Scientist: The target is an autophagy-related protein from Stentor coeruleus: MWKFKEDHTLDERKKEVGKIARFWPDKIPMVLEKFKNSRLDNIPKAKLLCPRTYSFFQFISCLRTKLKLDSKQALYVFANEKQLVTGDKSILELYEECKDEDGFLYLKYCEHETLGCNYNLSSE

The starting binder is a nanobody: QVQLVESGGGLVQTGDSLRLSCAASGRPPSNFEGGWFRQAPGKERELVAAIQWDEADLYYADFAKGRFTISRDNAKNMLYLRMSSLKPEDTAVYYCAALIELDNGITYVEDIYWGQGTQVTVSS

Predicted structure:
Amino acid sequence: MWKFKEDHTLDERKKEVGKIARFWPDKIPMVLEKFKNSRLDNIPKAKLLCPRTYSFFQFISCLRTKLKLDSKQALYVFANEKQLVTGDKSILELYEECKDEDGFLYLKYCEHETLGCNYNLSSE
Amino acid sequence: QVQLVESGGGLVQTGDSLRLSCAASGRPPSNFEGGWFRQAPGKERELVAAIQWDEADLYYADFAKGRFTISRDNAKNMLYLRMSSLKPEDTAVYYCAALIELDNGITYVEDIYWGQGTQVTVSS
């Protein structure tokens, strides 16, 4: 479940994506949230703009820096809470495959691969 | 936290040139994107030009191509828009915007800052 969807109606989310698409056509709009039981830091804000040309590897590298992770700390990112994303996929490819009906790409992160698989059953 | 102030607007004649400036104050990061937008009476605000954090990628709206040039001076925290061959259709309030980047062009949507605007009026 996504806190952003709980806090904002579908119409509000669609309107925001529409504004982003008009103002920054070279960016992909994303919502990034932490899995509830993750011990990683929360990212300060959930809504991100990522260049259309980025690979997912570039995105992960930026996220690791923001979270101040060293090379020994694991980071896993899932699209739609289910699909582990690989670093060789482009952000644009991921967006086209997994974007929500509201137009945002929804991603979750944690330090455990198992957390993403099991956490969907615990909701909240 | 970041404040943007536009200047350089005014009343000019068709065919004239004008240079708009945007001064950024506060604590802008060294790697921010800048953009110029405009809003004519009764119309929605629209993108005019944008410049990426590495200055390698420039974006221009179709109406601006060949007539307008965006540039930046990172040492002075300035963003510029040089407008040439001005037409009455270019009459609008012009706004600068800055995107505060996380890393390498990824930014939070909430870290987009707007200036107050400067009026440009082009007489026939």
């Amino acid at each position: 479940m996504w806190k952003f969807k709980e806090d904002h109606t579908l119409d509000e989310r669609k309107k925001e994506v529409g504004k982003i698409a008009r103002f920054w056509p070279d960016k992909i709009p994303m919502v990034l949230e932490k899995f509830k039981n993750s011990r990683l830091d929360n990212i300060p804000k959930a809504k991100l703009l990522c260049p259309r040309t980025y690979s997912f590897f570039q995105f992960i590298s930026c996220l690791r820096t923001k979270l101040k992770l060293d090379s020994k700390q694991a980071l896993y990112v899932f699209a739609n809470e289910k699909q582990l994303v690989t670093g060789d996929k482009s952000i644009l490819e991921l967006y086209e495959e997994c974007k929500d009906e509201d137009g945002f790409l929804y991603l979750k992160y944690c330090e455990h691969e198992t957390l993403g698989c099991n956490y969907n059953l615990s909701s909240e | 936290q970041v404040q943007l102030v536009e200047s350089g607007g005014g009343l000019v004649q068709t065919g004239d040139s004008l240079r708009l400036s945007c001064a950024a104050s506060g604590r802008p990061p060294s790697n921010f994107e800048g953009g110029w937008f405009r809003q004519a009476p009764g119309k929605e605000r629209e993108l005019v030009a944008a410049i990426q954090w590495d200055e390698a990628d420039l974006y221009y709206a179709d109406f601006a191509k060949g007539r307008f040039t965006i540039s930046r001076d990172n040492a002075k925290n300035m963003l510029y828009l040089r407008m040439s061959s001005l037409k009455p259709e270019d009459t609008a309030v012009y706004y600068c915007a800055a995107l505060i980047e996380l890393d390498n062009g990824i930014t939070y949507v909430e870290d987009i800052y707007w200036g107050q605007g400067t009026q440009v009026t082009v007489s026939s």

Where do they meet?

Colleague: The binder's CDR3 pairs backbone to backbone with the target strand carrying K47 and L49, and reaches a helix at target C62. Binder framework residues cover target F23, W24 and P25. Numbering is sequential along each chain, with no antibody scheme. Every structure here, and every gain, loss or neutral effect, is computed rather than measured.

Scientist: What do the binder mutations G34P in CDR1, Y59F in CDR2 and N104K in CDR3 do together?

Colleague: Predicted affinity rises, and this candidate becomes the parent sequence. Position 34 has no steady target contact either way, and F59 rests on target P25 as the tyrosine does. K104 keeps a backbone hydrogen bond to target Y54 but leaves target C62. These contacts don't explain the gain.

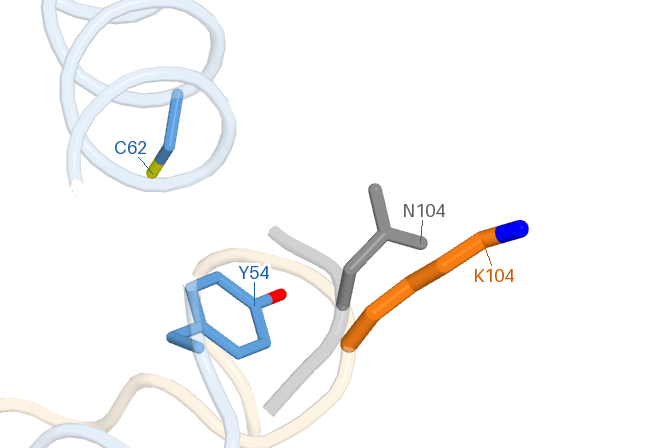
N104K beside target Y54 and C62, with the old side chain gray, the new one orange and target residues blue. In every panel, a dashed line is a polar contact in that particular model; the text counts only contacts that most of the models share.

Scientist: What about D103V, in CDR3?

Colleague: It is predicted to destabilize the complex. Valine keeps the packing on target C62 and adds T65, but the position's backbone hydrogen bond to target Y54 disappears. The extra nonpolar contact apparently doesn't compensate.

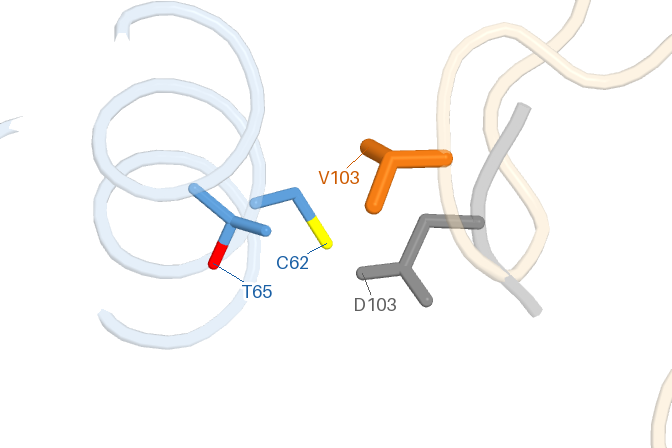
D103V with target C62 and T65.

Scientist: And D103W, T107L and E110D, all in CDR3?

Colleague: Predicted affinity falls sharply. W103 also trades the bond to target Y54 for T65, while L107 adds packing against target K27 and L49. Position 110 leaves target K45 and forms a salt bridge with K47, but lies near the like-charged target E16. No single mutation can be blamed.

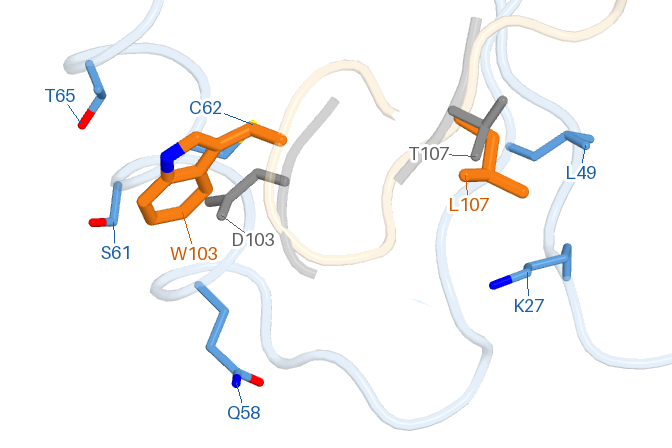
T107L and D103W with target K27, L49, C62 and T65.

Scientist: How does D103G fare?

Colleague: It is predicted to destabilize the complex greatly. Glycine only grazes target C62 and loses the bond to Y54. Without a side chain, it may also loosen the loop.

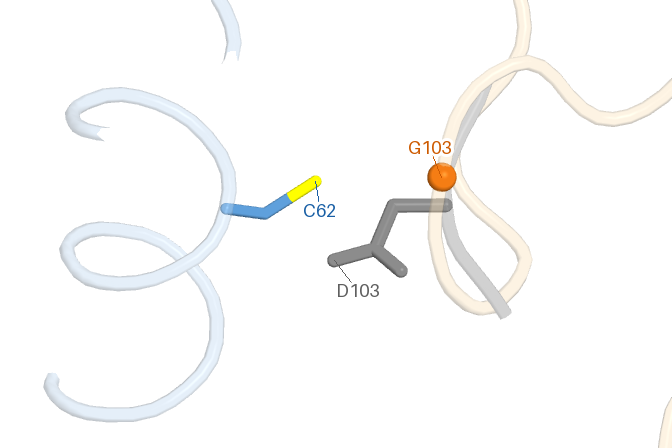
D103G with target C62.

Scientist: What does T107N do?

Colleague: It is predicted to stabilize the complex, and it joins the parent sequence. Asparagine preserves the backbone pairing with target L49, packs against that residue and adds a hydrogen bond to target K27. Its amide can accept a bond from lysine, a plausible source of the gain. Nearby, binder I106 picks up target F59, and binder V109 picks up target I20.

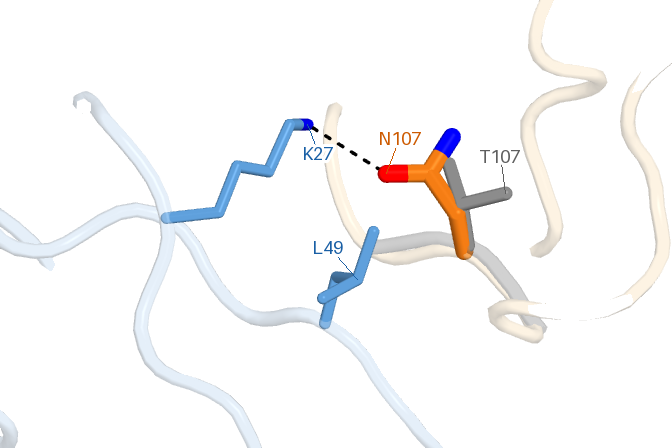
T107N with target K27 and L49.

Scientist: And N107L at the same position?

Colleague: Predicted affinity falls, so N107 stays. Leucine is similar in size and keeps the backbone pairing, but loses the bond to target K27 and the packing on L49. That suggests the amide matters more than bulk.

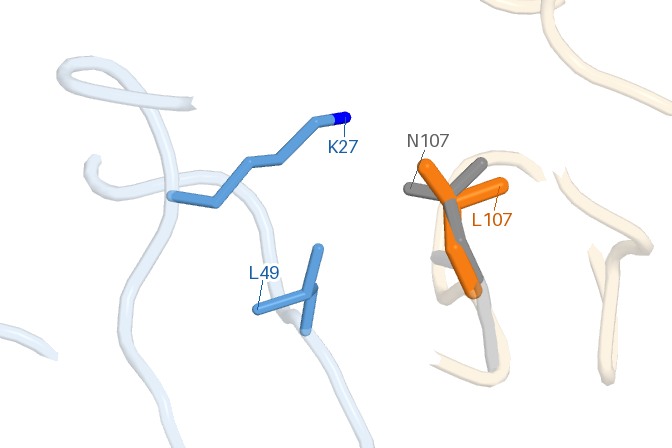
N107L with target K27 and L49.

Scientist: What happens with E110Q?

Colleague: There is a large drop in predicted affinity. In the parent sequence, E110 lies against target K47 and forms a salt bridge that neutral glutamine cannot make. That loss may be the cause, but this candidate can't be placed reliably on the target, so its contacts are uncertain.

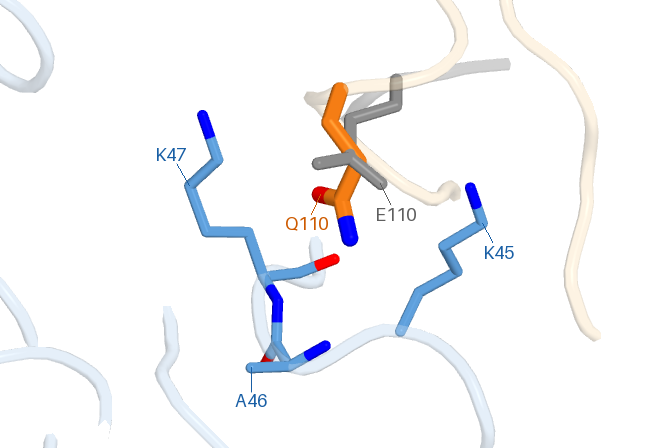
E110Q with target K45, A46 and K47.

Scientist: Suppose E110Q comes with Q52G and W53S in CDR2?

Colleague: The trio is predicted to destabilize the complex severely. Q110 touches target K45 and K47 without a salt bridge. G52 gives up a faint contact with target D26, and S53 loses the tryptophan's packing on target P51 and Y54. Lost charge and lost surface could both contribute.

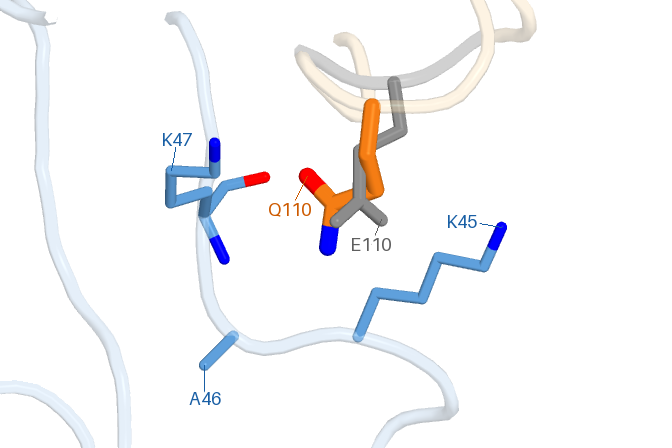
E110Q beside target K45, A46 and K47.

Scientist: How about N107D?

Colleague: Predicted affinity falls steeply. Aspartate might seem a natural partner for target K27, which the asparagine bonds to, but no trustworthy binding arrangement emerges. The structural reason remains open.

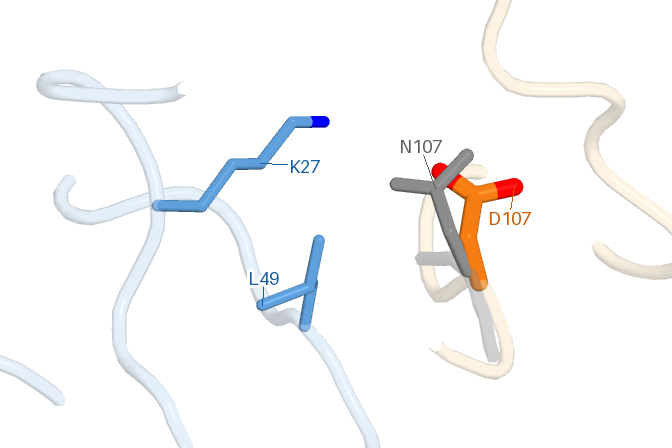
N107D with target K27 and L49.

Scientist: What of E33D in CDR1, with Y108F and E110Q in CDR3?

Colleague: This candidate is predicted to be much less stable in complex. D33 retains the salt bridge to target K27 and is no longer close to the like-charged D26. Without its hydroxyl, the ring at 108 stays on target L48 but exchanges P44 and K45 for I43 and K66. Q110 lacks the bridge to target K47. Since E110Q is costly alone, the other two are hard to judge.

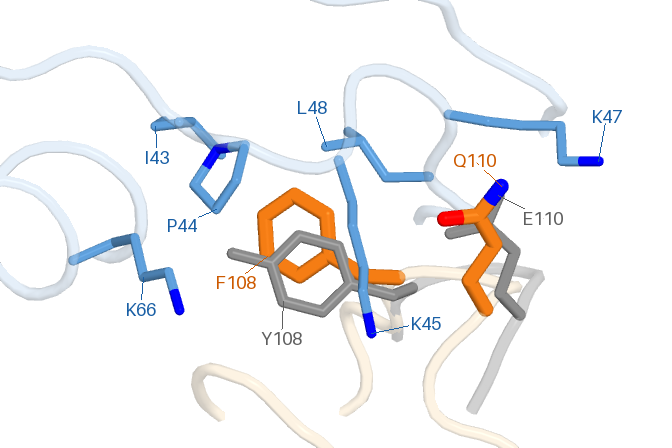
Y108F and E110Q with target I43, P44, K45, K47, L48 and K66.

Scientist: And Q52E by itself?

Colleague: Predicted affinity falls. Glutamine only brushes target D26, whereas glutamate puts a negative charge beside that acid, so repulsion is the likely cost. Binder W53 also loses contact with target P51.

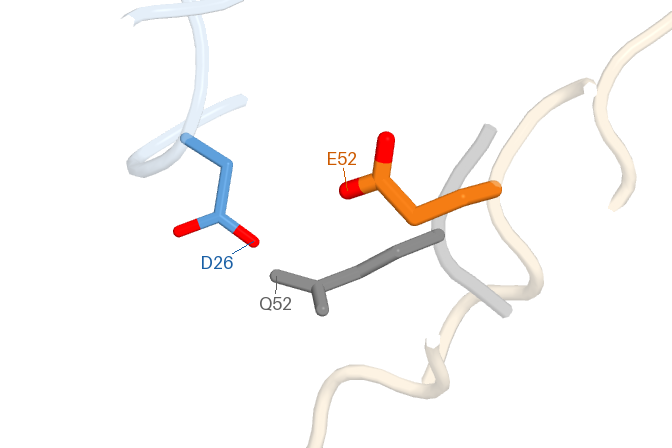
Q52E with target D26.

Scientist: What if W53S, Y108F and E110Q are combined?

Colleague: They are predicted to destabilize the complex strongly. The packing of position 53 on target P51 and Y54 goes, as does the salt bridge to target K47. F108 leaves target P44 and gains I43 and K66. The phenylalanine's own effect again can't be separated.

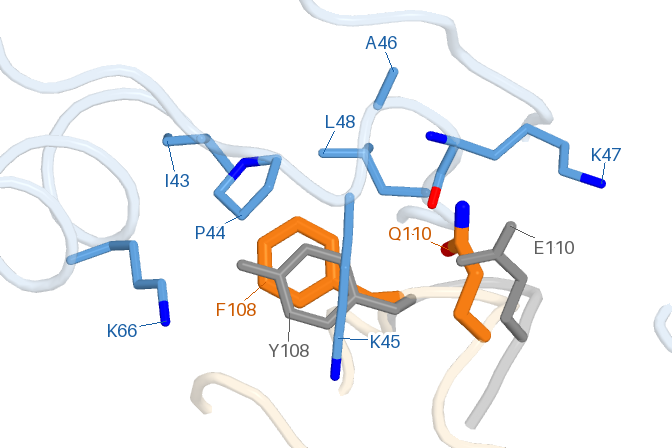
Y108F and E110Q among target I43, P44, K45, K47, L48 and K66.

Scientist: What does W53V do alone?

Colleague: It lowers predicted affinity. Valine is hydrophobic but makes no lasting target contact, whereas tryptophan spans target P51 and Y54. The large ring's reach seems to matter.

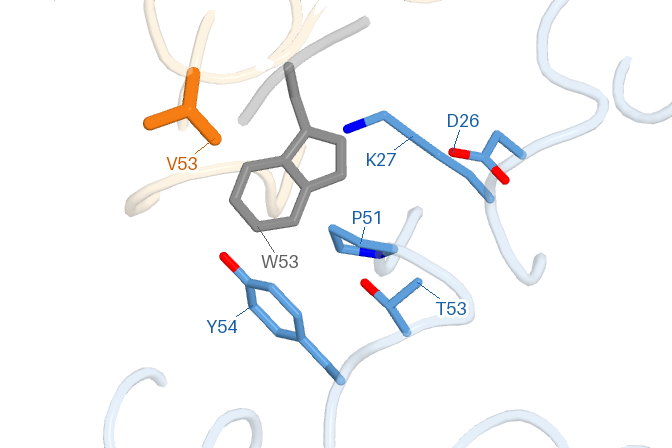
W53V with target residues including P51 and Y54.

Scientist: And reverting the binder's position 59 with F59Y?

Colleague: Predicted affinity is essentially unchanged, and the parent sequence keeps phenylalanine. Either ring sits on target P25. This hints that the first candidate's gain comes from G34P, N104K or both.

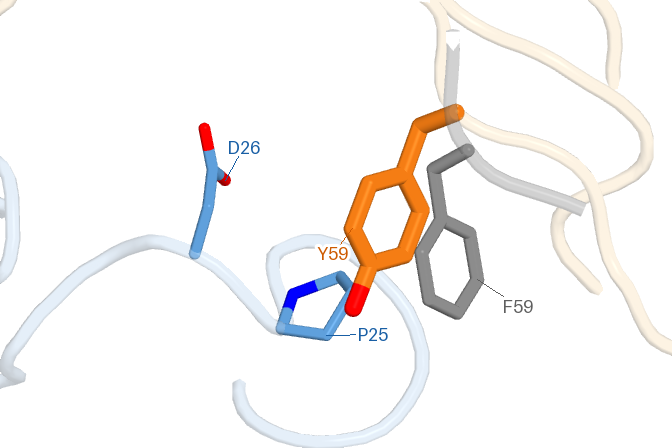
F59Y with target P25 and D26.

Scientist: How does K104Y turn out?

Colleague: It is predicted to destabilize the complex greatly. The backbone bond to target Y54 survives, but binder F37, L47 and W53 lose their contacts with target W24, P25 and P51, respectively. The ring may shift how the nanobody sits.

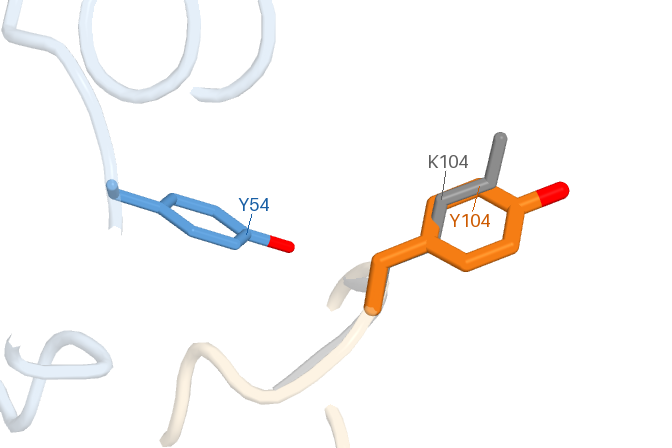
K104Y with target Y54.

Scientist: What about Y108S?

Colleague: Predicted affinity falls a long way. Serine still touches target K45 and gains a hydrogen bond to the backbone of K47, but the packing on P44 and L48 is gone. Binder E110 loses its salt bridge too. One new bond appears to be a poor exchange for the ring.

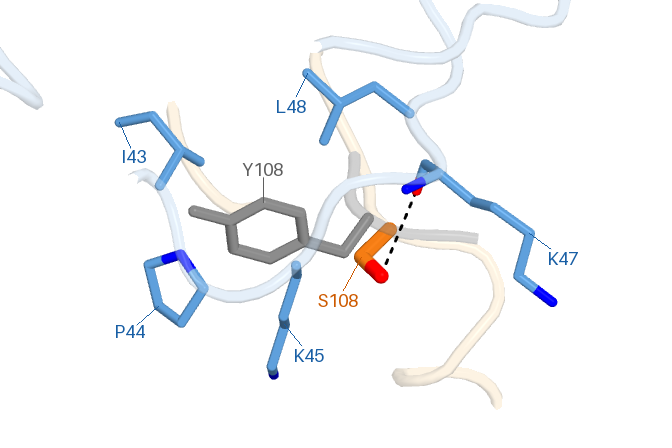
Y108S with target I43, P44, K45, K47 and L48.

Scientist: And D103M, V109F and I112V in CDR3?

Colleague: Together they cut predicted affinity sharply. M103 adds target K66 to its contact with C62, F109 gains target K19 but loses L48, and V112 stays on target W24. Binder N107 stops packing on target L49. Phenylalanine may crowd the paired strand, though its effect isn't isolated.

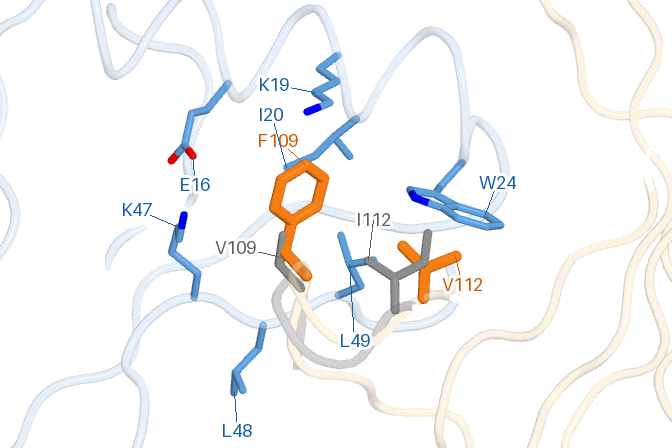
V109F and I112V with target K19, I20, W24, K47, L48 and L49.

Scientist: Which candidate is best overall?

Colleague: The one carrying G34P, Y59F, N104K and T107N. Its predicted affinity is far above the starting binder's, with moderate confidence in the modelled interface. Its sequence is: QVQLVESGGGLVQTGDSLRLSCAASGRPPSNFEPGWFRQAPGKERELVAAIQWDEADLFYADFAKGRFTISRDNAKNMLYLRMSSLKPEDTAVYYCAALIELDKGINYVEDIYWGQGTQVTVSS

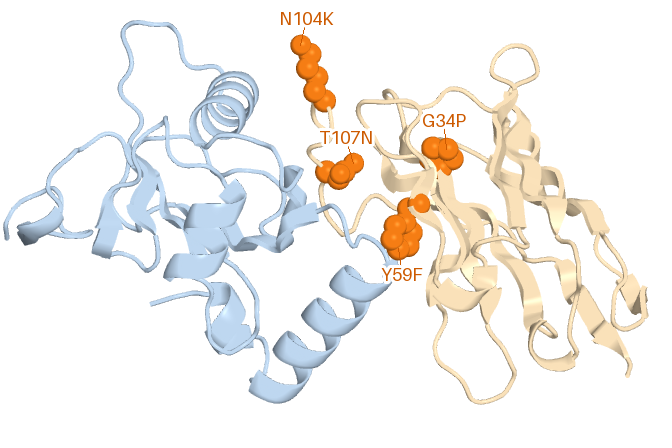
The whole complex, with the target pale blue, the binder pale orange and side chains that differ from the start as orange spheres.

Scientist: So what does this target want from a binder?

Colleague: The predictions favor a CDR3 that pairs with the target backbone at K47 and L49, with hydrophobic binder residues I106 and V109 packed alongside. They favor a neutral amide at 107 for target K27, a ring at 108 over target P44 and L48, and glutamate at 110 for target K47. Aspartate at 103 and lysine at 104 belong to the best combination, for less clear reasons.

Outside CDR3, they favor tryptophan at 53 against target P51 and Y54, and accept phenylalanine or tyrosine at 59. The framework covers target F23, W24 and P25, though no mutation tests those binder residues. The predictions argue against acids at binder 52 or 107, leucine at 107, neutralizing 110, shrinking 53 or 108, glycine or valine at 103, and tyrosine at 104.